Q: Which surface of the target does this nanobody cover? The target is a DUF1488 domain-containing protein from Herbaspirillum.

Target sequence: MHTSRIKFFKGFQIEVTVTSFGVHFYSFTNIRRLTKISAAGGESIFSEWIDQRARSCAMAFQNAFERAHTEIEKHEMHG

Starting nanobody: QVQLQESGGGLVQAGDSLRLSCTTSGSISNVFIWGWFRQAPGEEREFGASITRGGNTDYADSVKGRFTISRDNAKNTVYLQMNSLKAEDTAVYYCAAVSVRRGWGIDVYEYWGQGTQVTVSS

The two are predicted to dock like this:
Amino acid sequence: MHTSRIKFFKGFQIEVTVTSFGVHFYSFTNIRRLTKISAAGGESIFSEWIDQRARSCAMAFQNAFERAHTEIEKHEMHG
Amino acid sequence: QVQLQESGGGLVQAGDSLRLSCTTSGSISNVFIWGWFRQAPGEEREFGASITRGGNTDYADSVKGRFTISRDNAKNTVYLQMNSLKAEDTAVYYCAAVSVRRGWGIDVYEYWGQGTQVTVSS
């Protein structure tokens, strides 16, 4: 079973999917730059399972979105 | 078509060690979590241990300190080293894996092996 949420930050779309395995929750995060040409967004700048185990689904989402904000900031700093 | 293949089960005495192996088929890509579950007769399948692609491990309380999960990425193999085995460890042990495929969204796939019997006699 998995659940997804989408948020937007600084012209990027952040899609996080959380799944349970064993007694913990794990998240997969994809970040895309929004463009006027594509509803699915542009090229992905970050796509990875967050290797940070969480005890609840809510915490897994919180951790993933915090990580995503950091990755976007790093991306904006470098290019 | 076998996606995960367990091996290494058998009959052992209490106190013995046993190492299980689980090989992932080449057709499964982007596995991020491997795990071992077990099911004793008449009981529900229960979590034993897991390891993520980044190397983080997790264990059920009943096996902590006795079981060790590890993996070899080059061989697409996950291992379960079981030490200080007890009669209550008798079960069918199942390998499981979770993979991700990207499309319009994120697709999550769970794979299960057929199981290998571990029997621990007193």
């Amino acid at each position: 079973m998995h659940t997804s949420r989408i948020k937007f930050f600084k012209g990027f779309q952040i899609e996080v999917t959380v799944t349970s395995f064993g007694v913990h929750f794990y998240s997969f995060t994809n970040i895309r730059r929004l463009t006027k040409i594509s509803a699915a967004g542009g090229e992905s700048i970050f796509s990875e399972w967050i290797d940070q185990r969480a005890r609840s689904c809510a915490m897994a989402f919180q951790n993933a979105f915090e990580r995503a904000h950091t990755e976007i900031e790093k991306h904006e700093m470098h290019g | 078509q076998v996606q995960l293949q367990e091996s290494g089960g058998g009959l052992v005495q209490a106190g013995d060690s046993l190492r299980l192996s689980c090989t992932t088929s080449g057709s499964i890509s982007n596995v991020f979590i491997w795990g071992w579950f077990r099911q004793a007769p008449g009981e529900e399948r229960e979590f034993g241990a897991s390891i993520t692609r980044g190397g983080n491990t997790d264990y059920a309380d009943s096996v902590k300190g006795r079981f060790t999960i590890s993996r070899d990425n080059a061989k697409n193999t996950v291992y379960l080293q079981m030490n200080s085995l007890k009669a209550e460890d008798t079960a069918v042990y199942y390998c499981a894996a979770v993979s991700v495929r990207r499309g319009w969204g994120i697709d999550v796939y769970e794979y299960w092996g057929q199981g290998t019997q571990v029997t621990v006699s007193s």

A: It covers a face built mostly of strands, where the target's aromatic Phe21, Tyr26, Phe28 and Trp49 lie alongside the charged Glu15, Arg32, Asp51 and Arg53. Numbering is sequential along each chain, not by an antibody scheme. All structures and effects on binding described here are computed predictions, not laboratory measurements.

Q: With the starting nanobody as parent, what do Ile33Met in CDR1 and Val98Ala in CDR3 do?

A: Predicted affinity decreases. In the parent, both residues rest against the target's Phe21, with Ile33 also reaching its Tyr26 and Val98 its Trp49. The variant has no reliable pose, so poorer aromatic packing is only an inference.

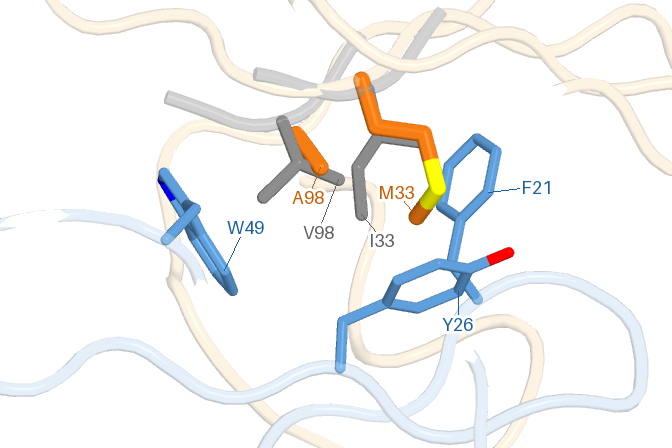
Ile33Met and Val98Ala laid onto the parent's pose, with old side chains gray, new ones orange, and target Phe21, Tyr26 and Trp49 blue. Each close-up shows one of several predicted models, with close polar atoms joined by dashes; only those that persist from model to model count as bonds in the text.

Q: What about Gly35Pro in CDR1?

A: It is computed to be unfavorable. Glycine just grazes target Phe21, and the variant cannot be placed with confidence. Proline adds bulk and restricts the backbone, either of which may disturb the fit.

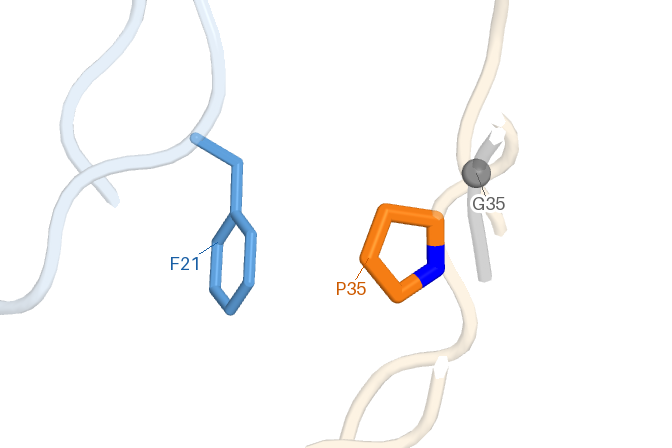
Gly35Pro beside target Phe21.

Q: And Asn56Asp in CDR2 with Gly105Arg in CDR3?

A: Predicted affinity increases, and this variant becomes the parent. Where glycine hardly reaches target Glu15, Arg105 packs against it and forms a salt bridge. Asp56, however, trades asparagine's hydrogen bonds to target Asp51 for an encounter between negative charges. The salt bridge is the likelier benefit, though neither replacement is tested alone.

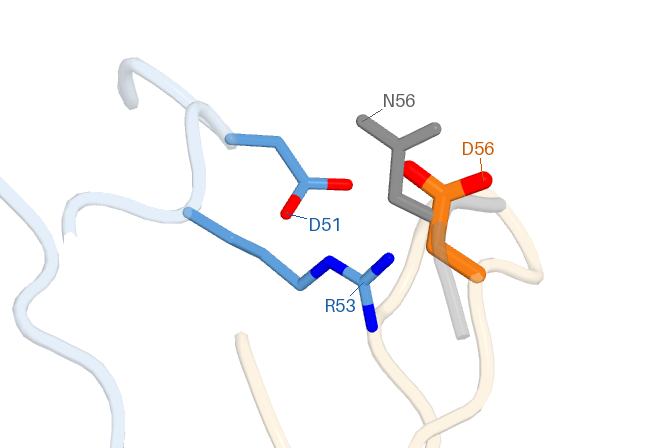
Asn56Asp with target Asp51 and Arg53.

Q: How does Gly35Phe fare?

A: Predicted affinity is much lower. No dependable pose emerges, but the space between this position and target Phe21 may be too small for another ring.

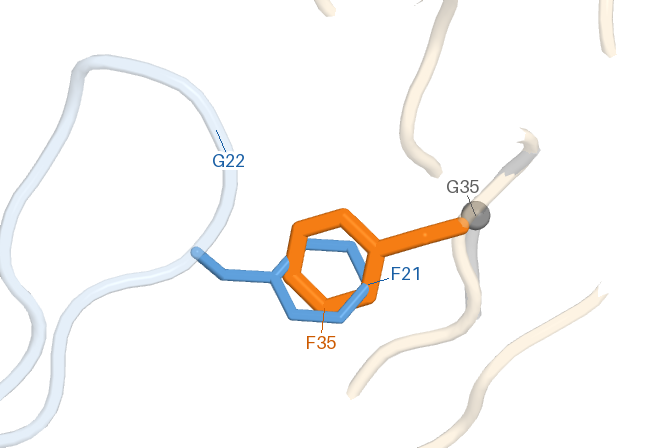
Gly35Phe laid onto the parent's pose near target Phe21 and Gly22.

Q: What follows from Ser50Tyr in CDR2 together with Arg105Lys?

A: The pair is computed to be strongly unfavorable. The parent's small Ser50 fits against target Phe21, where tyrosine could crowd the interface. Lysine keeps the positive charge that pairs with target Glu15, but changes its geometry. Without a trustworthy pose, either could be responsible.

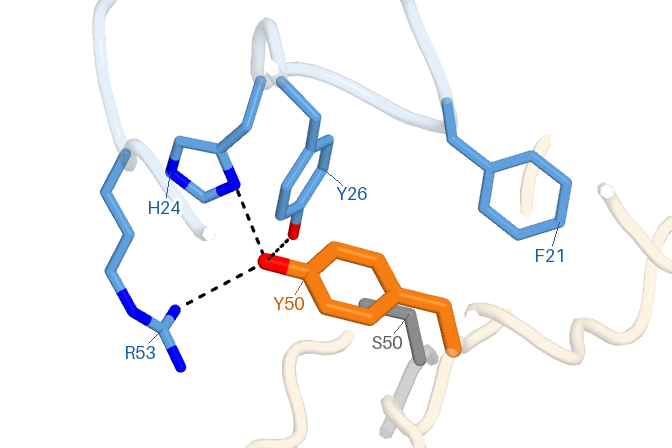
Ser50Tyr among target Phe21, His24, Tyr26 and Arg53.

Q: What if CDR2 takes Thr57Arg and Asp58Lys?

A: Predicted affinity decreases sharply. In the parent, the Thr57 backbone hydrogen-bonds to target Arg53, while Asp58 forms a salt bridge with that arginine and a hydrogen bond to target His24. The new pose is uncertain, but positive side chains here would plausibly repel the arginine.

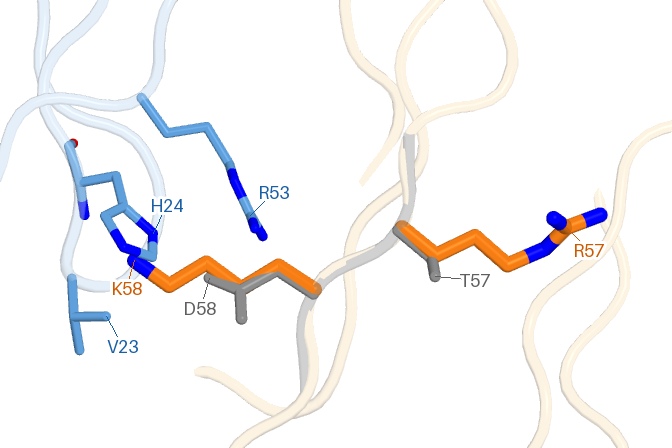
Thr57Arg and Asp58Lys laid onto the parent's pose by target Val23, His24 and Arg53.

Q: How about Val100Thr and Ile106Thr in CDR3?

A: They bring a large decrease in predicted affinity, and the pose shifts. Position 100 keeps target Phe28 but loses Trp49. Thr106 hydrogen-bonds to target Glu15, yet gives up isoleucine's packing across the target's Glu15, Thr17, Phe28, Thr29 and Asn30. This patch appears to favor hydrophobic coverage over added hydroxyls.

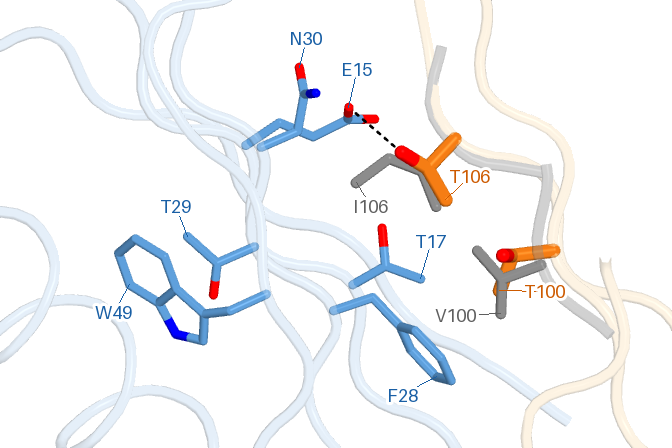
Val100Thr and Ile106Thr with target Glu15, Thr17, Phe28, Asn30 and Trp49.

Q: What does Glu110Tyr in CDR3 do?

A: Predicted affinity is higher, so the replacement is carried forward. Tyrosine keeps glutamate's hydrogen bond to the backbone of target Met1, adds packing there, and hydrogen-bonds to target Thr19. A ring tipped with a hydroxyl seems suited to doing both jobs. Elsewhere, binder Arg102 and Ile106 gain contact with target Trp49, while Thr57 loses its backbone bond to target Arg53.

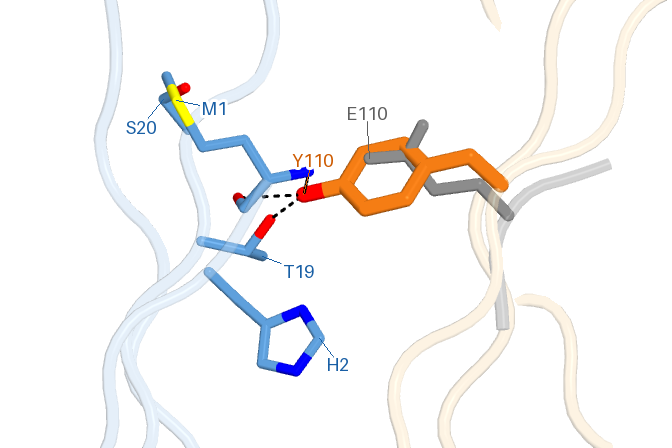
Glu110Tyr with target Met1, His2, Thr19 and Ser20.

Q: And Arg102Leu, in the same loop?

A: Predicted affinity is essentially unchanged, and the parent stays. Arginine lies against target Trp49, whereas leucine lies against target Asn30. Binder Phe32 meanwhile swaps the target's Phe28 for Trp49, among other adjustments that may cancel out.

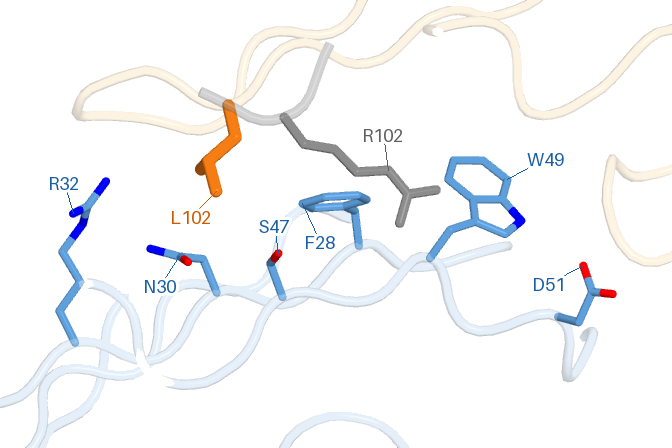
Arg102Leu near target Phe28, Asn30, Arg32 and Trp49.

Q: What happens with Trp34Leu and Gly35His in CDR1?

A: This variant is computed to be unfavorable. Both original residues only brush target Phe21. Leu34 makes no lasting contact, while His35 packs against the target's Phe21 and Tyr26 and hydrogen-bonds to the latter. But the pose moves and binder Ile33 loses that phenylalanine, so the new contacts may come at the expense of the existing fit.

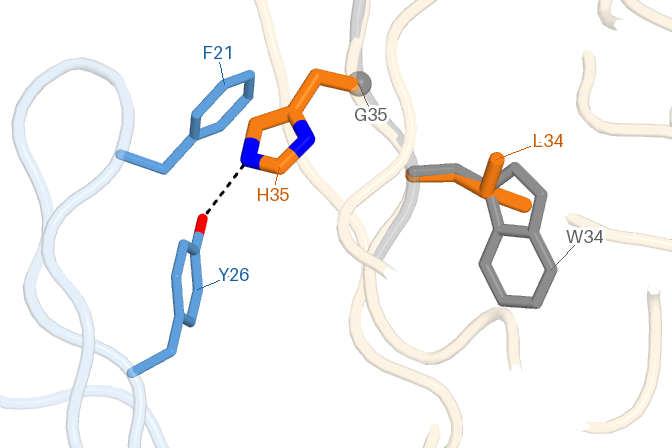
Trp34Leu and Gly35His by target Phe21 and Tyr26, with the parent laid onto the new pose.

Q: How do Phe32Arg in CDR1 and Gly103Ser in CDR3 compare with the parent?

A: They are computed to be favorable, giving a new parent. Binder Phe32 sits against target Tyr26 and Phe28. Arginine instead runs along the target's Phe28, Trp49 and Asp51, forming a salt bridge with the aspartate. Its long stem and charged tip plausibly suit aromatics bordered by an acid. Position 103 only skims the target's own Arg32 in either form, though serine may still contribute. Binder Ile33 also gains target Phe28 and Thr57 recovers its backbone bond, while Arg105 loses its salt bridge to target Glu15.

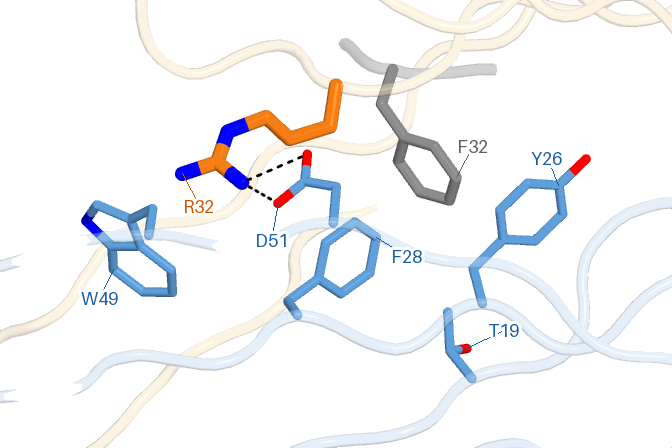
Phe32Arg with target Tyr26, Phe28, Trp49 and Asp51.

Q: What about Ile33Arg with Ser50Gly?

A: Predicted affinity is far lower. The parent's Ile33 nestles among target Phe21, Tyr26 and Phe28, and Ser50 also meets the first of these. Burying a charge or removing serine's packing could be costly, but there is no reliable pose to confirm either.

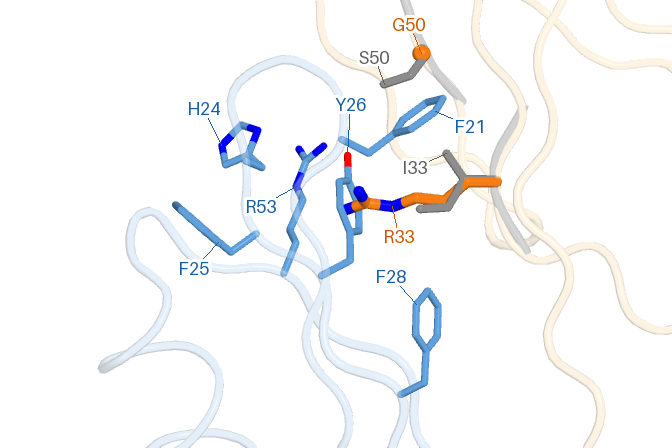
Ile33Arg and Ser50Gly laid onto the parent's pose near target Phe21, Tyr26 and Phe28.

Q: And Gly35Tyr with Arg102Val?

A: Predicted affinity decreases greatly. Tyr35 packs against target Phe21, but binder Ile33 and Ser50 both lose that ring, suggesting that added bulk displaces them. Valine scarcely reaches the target's Asn30 and Arg32, whereas arginine lies against both and against Trp49. The Arg105 salt bridge returns without rescuing the variant.

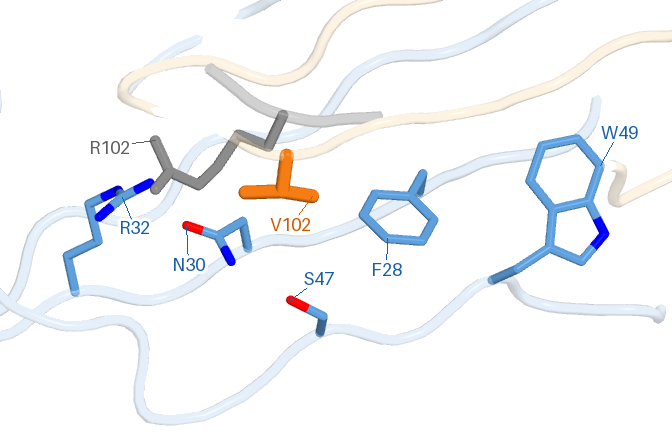
Arg102Val near target Asn30, Arg32 and Trp49.

Q: What is the effect of Thr57Gln?

A: It is computed to be about neutral, and threonine stays. Both residues hydrogen-bond to target Arg53 through the backbone, which may explain why this exchange matters little.

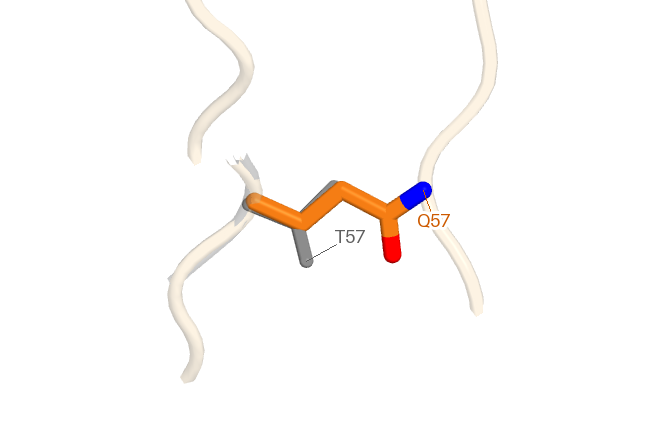
Thr57Gln, with no target residue close enough to be drawn.

Q: How does Thr52Leu in CDR2 fare alongside Tyr110Thr?

A: Predicted affinity is lower. Leucine preserves threonine's contact with target Tyr26, but the shorter Thr110 loses the hydrogen bond to target Thr19 and finds no stable partner. That loss is a plausible cause, although leucine could share the responsibility.

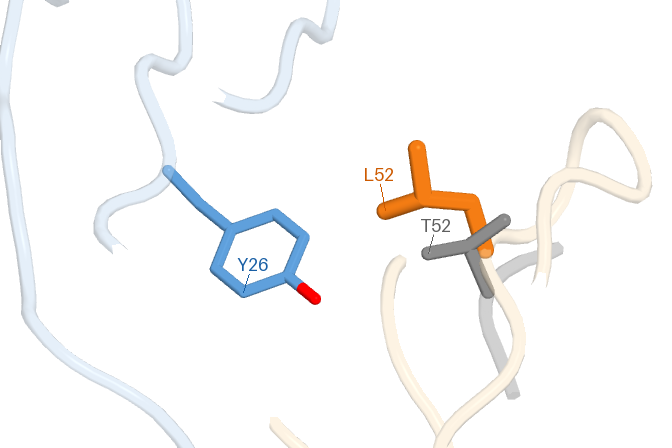
Thr52Leu beside target Tyr26.

Q: What do Gly35Leu and Asp58Trp do together?

A: The combination is computed to be highly unfavorable. Leucine adds bulk near target Phe21, and tryptophan replaces the carboxylate that hydrogen-bonds to target His24. Either might disrupt the interface, but the pose is too uncertain to say.

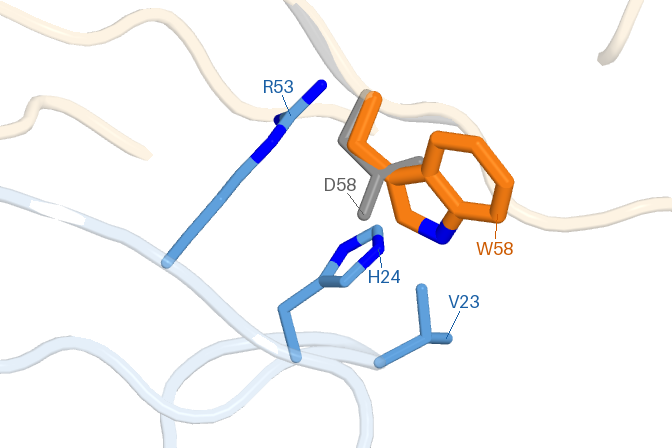
Asp58Trp laid onto the parent's pose by target Val23, His24 and Arg53.

Q: And Tyr110Arg?

A: Predicted affinity decreases. Arginine retains the hydrogen bond to target Thr19 and adds another to the backbone of target Ser20, so the contacts do not explain the result.

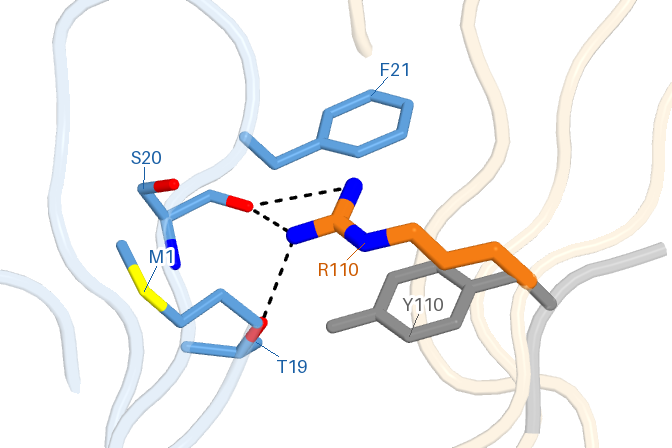
Tyr110Arg with target Met1, Thr19, Ser20 and Phe21.

Q: Which design comes out best overall?

A: The one carrying Phe32Arg, Asn56Asp, Gly103Ser, Gly105Arg and Glu110Tyr. Its predicted affinity is far higher than the starting nanobody's, and its interface is modelled with confidence.

Final sequence: QVQLQESGGGLVQAGDSLRLSCTTSGSISNVRIWGWFRQAPGEEREFGASITRGGDTDYADSVKGRFTISRDNAKNTVYLQMNSLKAEDTAVYYCAAVSVRRSWRIDVYYYWGQGTQVTVSS

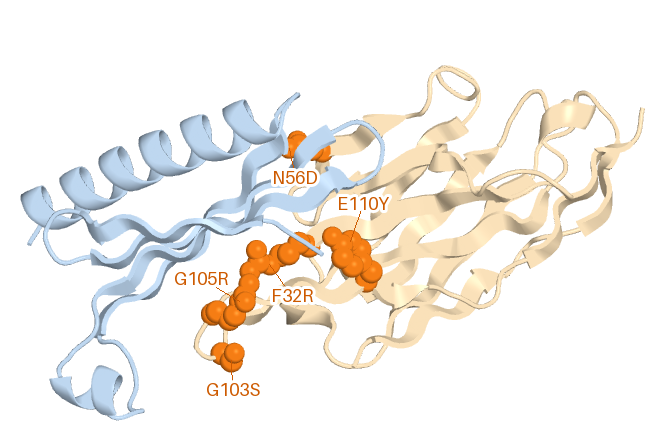
The whole final complex, with the target pale blue, the binder pale orange, and side chains that differ from the start as orange spheres.

Q: What does this target want from a binder?

A: The predictions favor close, largely hydrophobic coverage of its aromatic residues. Binder Ile33, Phe37, Ser50, Ala96 and Val98 surround target Phe21, while Val100 and Ile106 cover the region around target Phe28 and Trp49. Glycine is preferred at binder position 35, since every variant with something larger there has lower predicted affinity.

Around that core, the favored binder has arginine at 32 reaching target Asp51, aspartate at 58 facing target His24, and tyrosine at 110 by target Thr19. Of these, only the tyrosine is supported by single replacements. Arg105 arrives in a favorable pair, but its salt bridge does not persist. Binder position 57 tolerates glutamine, and 102 tolerates leucine.

The predictions argue against crowding target Phe21, putting polar or charged groups in place of the binder's core isoleucines and valines, and bringing positive charges toward target Arg53.